Side-chain replacements in a nanobody against a Magnetobacterium STAS domain

The starting design was a 112-residue nanobody (VHH), modelled against a largely helical face of the sulfate transporter/antisigma-factor antagonist STAS protein from Magnetobacterium.

Target sequence: MLVNMERNKTMHRLTVDGEMTIVNAVELKKVFVDSLEGCSEVEVDLSRVSEFDSAGFQLLLALKLATQKQNKGFRVTAHSPSTTQALKLYNMKGEF

Starting nanobody: EVQLVESGGGLVQAGGSLRLSCVASGIILSINLIAWYRQPPGNERDWVATIVDGEPLDADSVKGRFTVSRDNAKNTLYLQMNSLEPEDTATYYCWDFNRKIWGQGTLVTVSS

In silico complex, binder last:
Amino acid sequence: MLVNMERNKTMHRLTVDGEMTIVNAVELKKVFVDSLEGCSEVEVDLSRVSEFDSAGFQLLLALKLATQKQNKGFRVTAHSPSTTQALKLYNMKGEF
Amino acid sequence: EVQLVESGGGLVQAGGSLRLSCVASGIILSINLIAWYRQPPGNERDWVATIVDGEPLDADSVKGRFTVSRDNAKNTLYLQMNSLEPEDTATYYCWDFNRKIWGQGTLVTVSS
């Protein structure tokens, strides 16, 4: 599992490559929290996410909460088949 | 047996307030991801609010008007709805993400 961060002025873009699951949740949470420093907007590219479970979903919710509390922008720019299927199952596709 | 039971729905005028309750049995709310959803007439169920890391998070469509909270002693999730609008008319449900179960729902009707 890799997370790649790109900075463009005050926007940080995170690309997640691999699993967003209970196995990786602690590591991903740290990366997500660190990504909020020095930005006004966070974009998350999930197009390379191979597995996505309820722990991965809770990480997205936690990031959304953190950006709201800091008055920062947040959006998901792309999905993989696994994240698309999970968000459809959760009736959440309009929120990410 | 795991159950979620919603209550507190009813008829309220626009601008009014209402508090919904979701009582859980067979699960512990403080260690499960449970959320409020709503289903407007003729539409799909949409996420409304949930608690993440002990903090309330609400959907953009209700931001600032609805507040989710939890009473662990009563194993109950609450939804405080303020500044209600006719567009908030829906059946409101609790959802357990892990067990994929819904409650039976409670109807909220907001009149103009």

Residues are numbered sequentially along each chain, without an antibody numbering scheme. All structures and binding effects were predicted by computation, not measured.

Binder Leu33 in CDR1 and Val52, Glu55 and Leu57 in CDR2 lay along the target helix from Phe57 to Lys69. In CDR3, Phe97 met target Phe57 and Tyr90, Asn98 hydrogen-bonded to Ser54, and Lys100 touched Leu89. Framework Tyr37 hydrogen-bonded to the backbone of target Tyr90, while Trp47 rested on Met92 and Glu95. Each trial made a replacement in the template, the best design up to that point.

Trial 1, E55D, shortened a CDR2 glutamate that lay against target Leu65 and formed a salt bridge with Lys69. It was predicted to be binding-neutral. Aspartate kept the salt bridge but lost the Leu65 contact, suggesting that charge mattered more than reach.

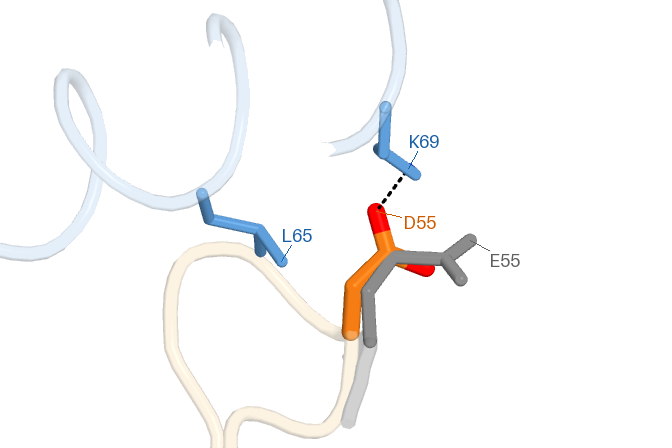
E55D beside target Leu65 and Lys69, with the old side chain gray, the new one orange and target residues blue. These views use one predicted model apiece and draw its polar contacts as dashes; the text goes by what most predictions agree on, which may be fewer bonds.

Trial 2, F97L, replaced the CDR3 ring that contacted target Phe57 and Tyr90. The variant was predicted to bind more loosely than the template. It could not be placed reliably, perhaps because leucine lacks a broad, flat face to set against these aromatic neighbours.

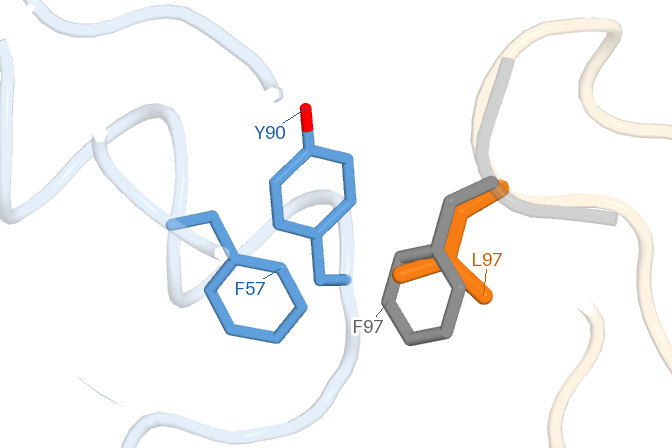
F97L with target Phe57 and Tyr90.

Trial 3, L33I, changed the CDR1 leucine resting on target Phe57, Gln58 and Leu61. When introduced, it impaired predicted binding, and the complex had no dependable arrangement. Isoleucine is equally hydrophobic, so its branching next to the backbone may have been a poor fit.

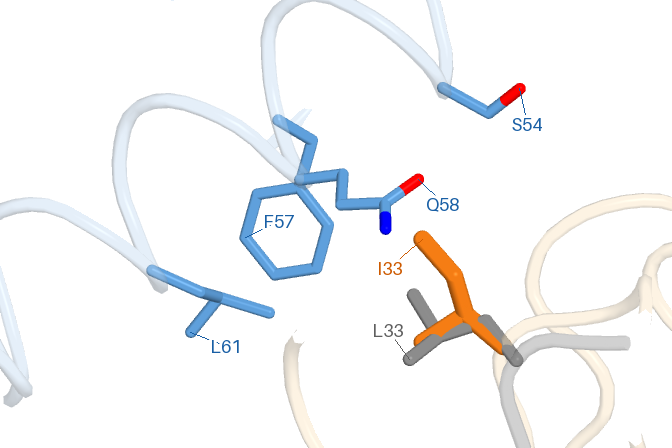
L33I with target Ser54, Phe57, Gln58 and Leu61.

Trial 4, E55F, put an aromatic ring in place of the glutamate contacting target Leu65 and Lys69. The computed verdict was strongly unfavorable, and the docking was uncertain. Phenylalanine cannot form the salt bridge, which probably accounted for the loss.

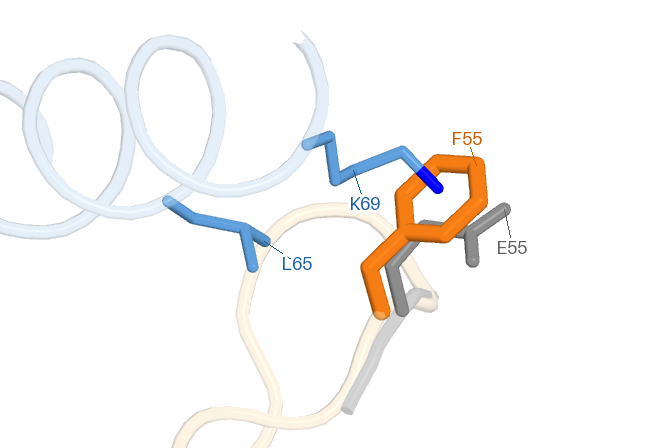
E55F with target Leu65 and Lys69.

Trial 5, L33N, placed an amide where binder leucine met target Phe57, Gln58 and Leu61. The outcome was a large predicted loss of binding, with no well-defined complex. Asparagine would likely give up hydration against this mostly nonpolar patch and gain little in return.

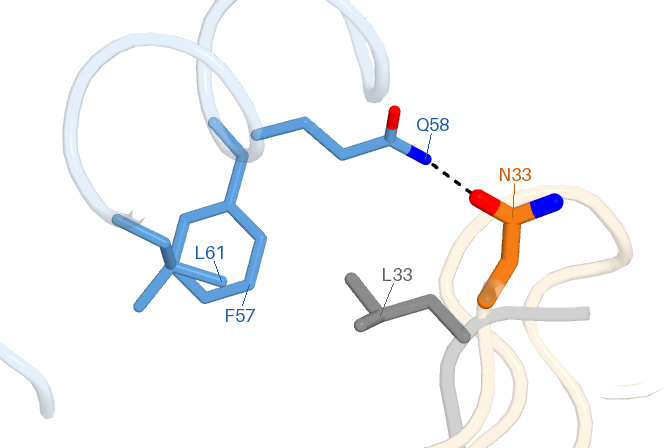
L33N with target Phe57, Gln58 and Leu61.

Trial 6, K100Q, removed the charge from the CDR3 lysine lying against target Leu89. Carrying it, the nanobody was expected to bind about as well as the template. Glutamine only grazed Leu89, implying that neither the charge nor close packing was essential here.

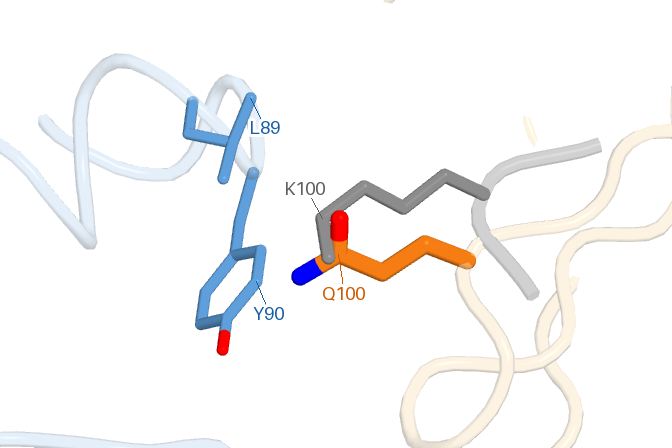
K100Q with target Leu89 and Tyr90.

Trial 7, E55L, substituted an aliphatic side chain for the glutamate beside target Leu65 and Lys69. It was a major loss for predicted binding and left the placement unresolved. Leucine might have suited Leu65, but that apparently could not compensate for leaving Lys69 unpaired.

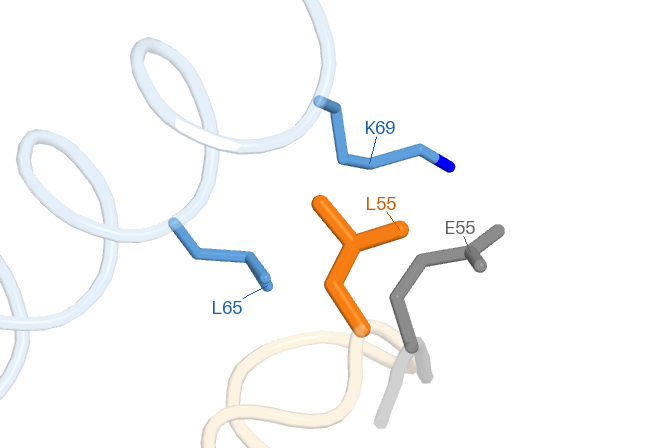
E55L with target Leu65 and Lys69.

Trial 8, L33F, enlarged the CDR1 side chain touching target Phe57, Gln58 and Leu61. The variant was predicted to bind much like the template, which was retained. Phenylalanine kept the same partners, so the position seemed to accept nonpolar residues that, unlike isoleucine, are unbranched at the beta carbon.

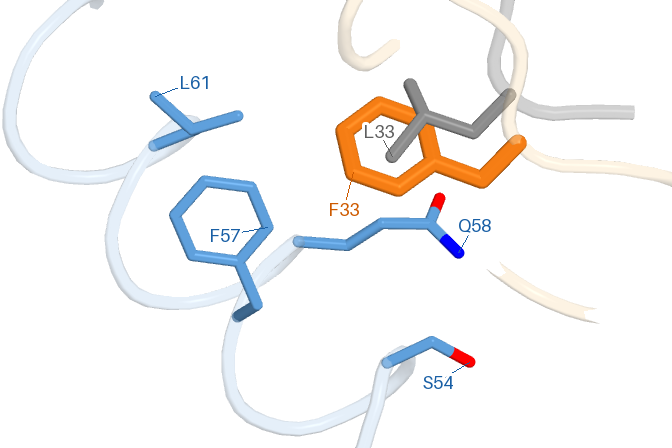
L33F with target Ser54, Phe57, Gln58 and Leu61.

Trial 9, L57P, replaced the CDR2 leucine covering target Leu61, Lys64 and Leu65. It severely impaired modelled binding, and no convincing complex emerged. Proline has less reach and restricts the backbone, either of which could have disrupted this contact.

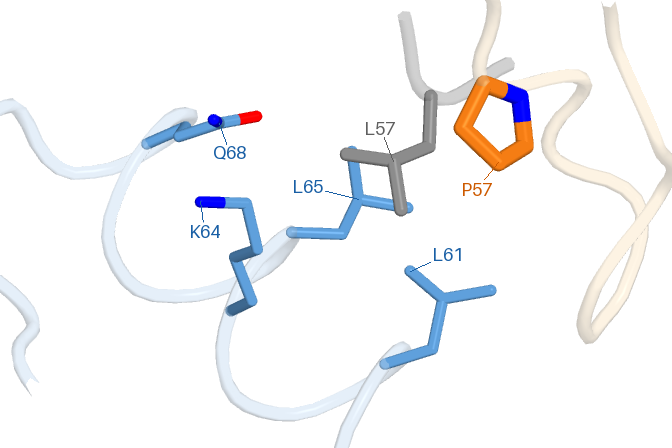
L57P with target Leu61, Lys64, Leu65 and Gln68.

Trial 10, D58E, lengthened a CDR2 aspartate that brushed target Gln68. The computed verdict was neutral. Glutamate made no persistent contact with the target, consistent with a peripheral position.

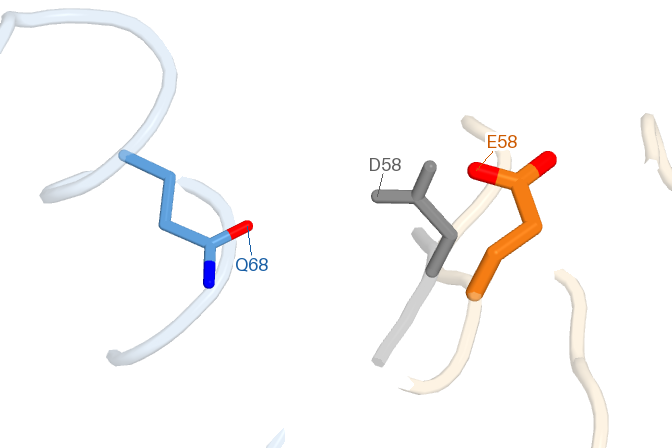
D58E with target Gln68.

Trial 11, T50W, put a bulky indole in place of a CDR2 threonine that just reached target Leu61. The outcome was a steep fall in predicted binding. The binding arrangement became uncertain, possibly because the rigid ring was too large for the space.

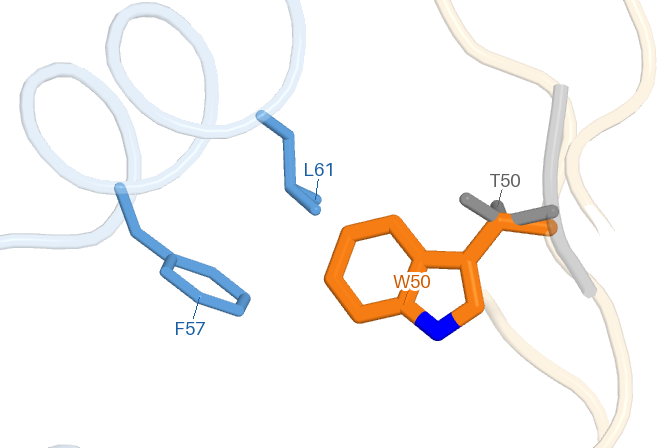
T50W with target Phe57 and Leu61.

Trial 12, A59Q, extended a CDR2 alanine in marginal contact with target Glu95. Carrying it, the nanobody was predicted to be a stronger binder, and it became the template. Glutamine still only skimmed Glu95, so its own contacts did not explain the gain. Framework Glu44 and Asp46 gained hydrogen bonds to target Asn91, which may have reflected a small shift in seating.

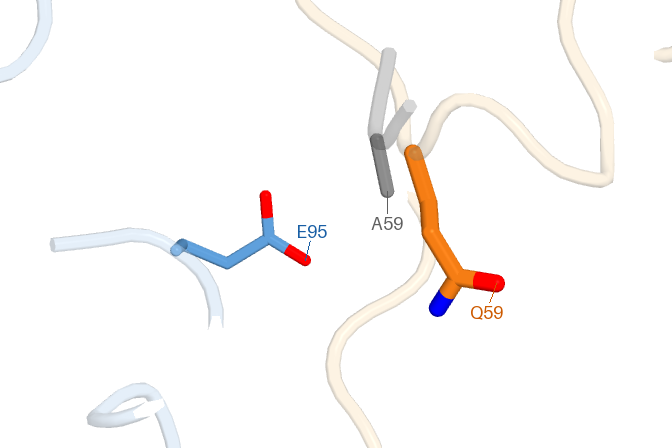
A59Q with target Glu95.

Trial 13, E55R, reversed the charge of the binder residue touching target Leu65 and paired with Lys69. It was a heavy loss for predicted binding, with no trustworthy placement. Arginine presumably turned the attraction to Lys69 into repulsion.

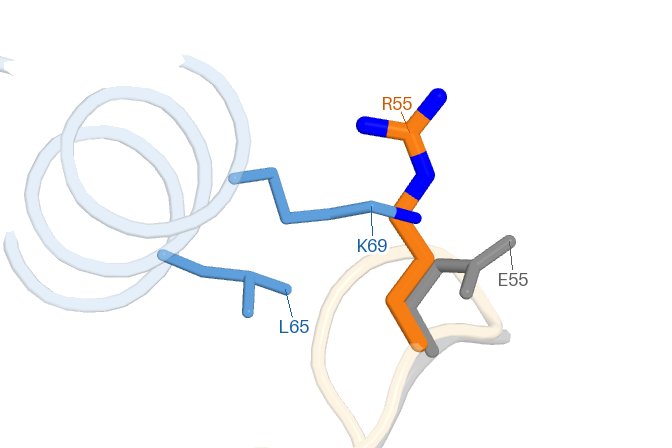
E55R with target Leu65 and Lys69.

Trial 14, T50M, gave a longer, nonpolar side chain to the binder threonine at the edge of target Leu61. The variant was predicted to bind more tightly and became the template, now carrying A59Q+T50M. Methionine settled against target Met92, and binder Trp47 gained a hydrogen bond to Glu95. The bonds from Glu44 and Asp46 to Asn91 disappeared, as did the contact of Glu55 with Leu65. A flexible chain probably filled space that tryptophan could not fit.

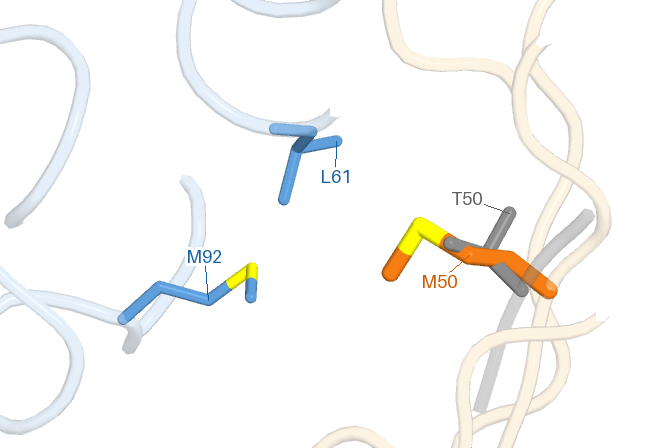
T50M with target Leu61 and Met92.

Trial 15, F97I, replaced the CDR3 ring that now touched target Met92 as well as Phe57 and Tyr90. It sharply impaired predicted binding and left the docking in doubt. As with leucine, an aliphatic side chain seemed unable to reproduce the ring's packing.

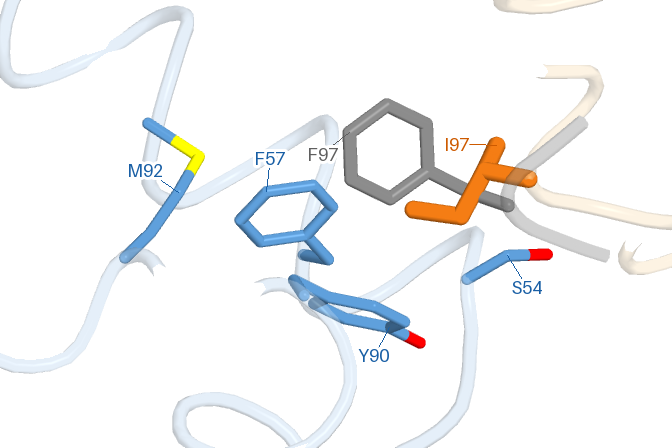
F97I with target Ser54, Phe57, Tyr90 and Met92.

Trial 16 repeated L33N in the current template, where the leucine contacted target Phe57 and Gln58. The computed verdict was strongly unfavorable. Again no reliable complex formed, suggesting that the preference for a nonpolar residue had persisted.

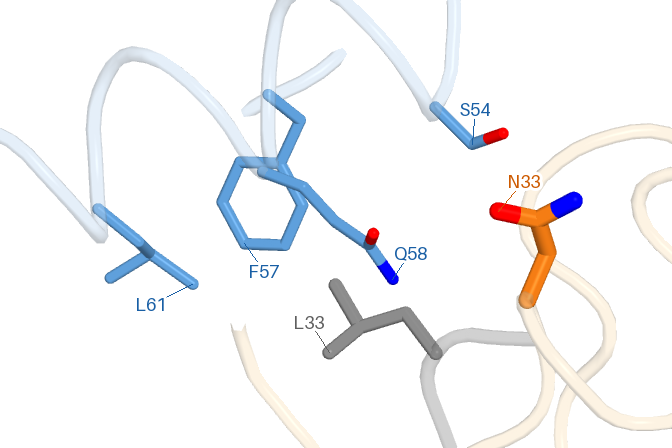
L33N with target Ser54, Phe57, Gln58 and Leu61.

Trial 17, L57F, enlarged a CDR2 leucine that by now only lightly touched target Leu61, Leu65 and Gln68. The outcome was a predicted gain in binding, and the variant became the template. The new ring lay against Leu61, Lys64 and Leu65, although binder Asp53 lost a hydrogen bond to target Gln58. The larger surface probably restored close packing with the leucines and the hydrocarbon stem of the lysine.

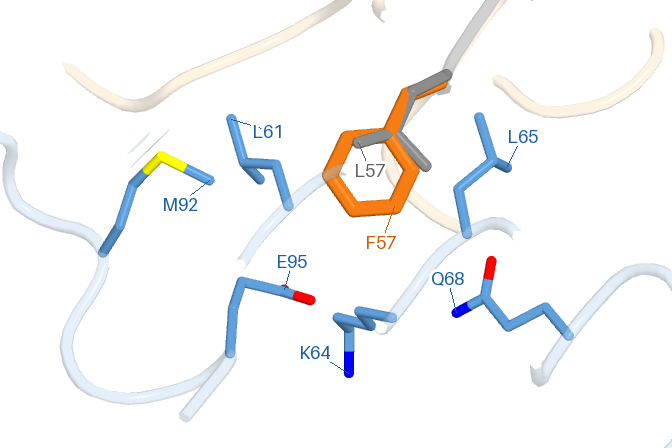
L57F with target Leu61, Lys64, Leu65, Gln68, Met92 and Glu95.

Trial 18 repeated E55R, with the glutamate once more touching target Leu65 and bridging to Lys69. Carrying it, the nanobody was expected to be a weaker binder than the template. Arginine contacted both residues but brought its positive charge close to Lys69, supporting repulsion as the likely cause.

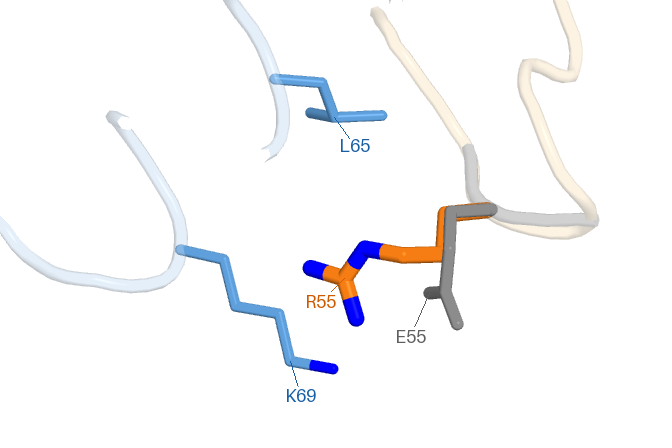
E55R with target Leu65 and Lys69.

The best design overall carried T50M+L57F+A59Q. It was predicted to bind far better than the starting design, with a confidently modelled interface.

Final nanobody: EVQLVESGGGLVQAGGSLRLSCVASGIILSINLIAWYRQPPGNERDWVAMIVDGEPFDQDSVKGRFTVSRDNAKNTLYLQMNSLEPEDTATYYCWDFNRKIWGQGTLVTVSS

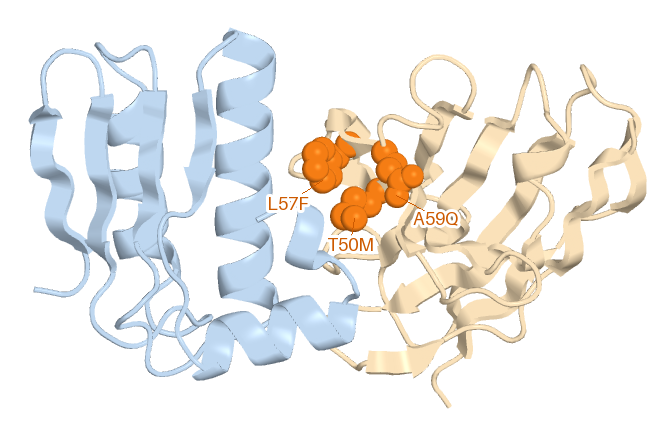
The final complex, with the target pale blue, the binder pale orange and the side chains that differ from the start as orange spheres.

The predictions favored nonpolar coverage of the target's helical face, with an acidic residue at its edge. On the binder, they called for phenylalanine at 97 against target Phe57, Tyr90 and Met92, and leucine or phenylalanine at 33 against Phe57 and Gln58. They also favored flexible methionine at 50 against Met92, phenylalanine at 57 over Leu61, Lys64 and Leu65, and glutamate or aspartate at 55 opposite Lys69. Glutamine at 59 helped without a clear direct contact, while 58 and 100 tolerated the replacements tried. Binder Tyr37, Arg45, Trp47, Val52 and Asn98 also made contacts in the final model but were never varied.

The predictions argued against aliphatic substitutes at 97, isoleucine or asparagine at 33, tryptophan at 50, proline at 57, and hydrophobic or positively charged residues at 55.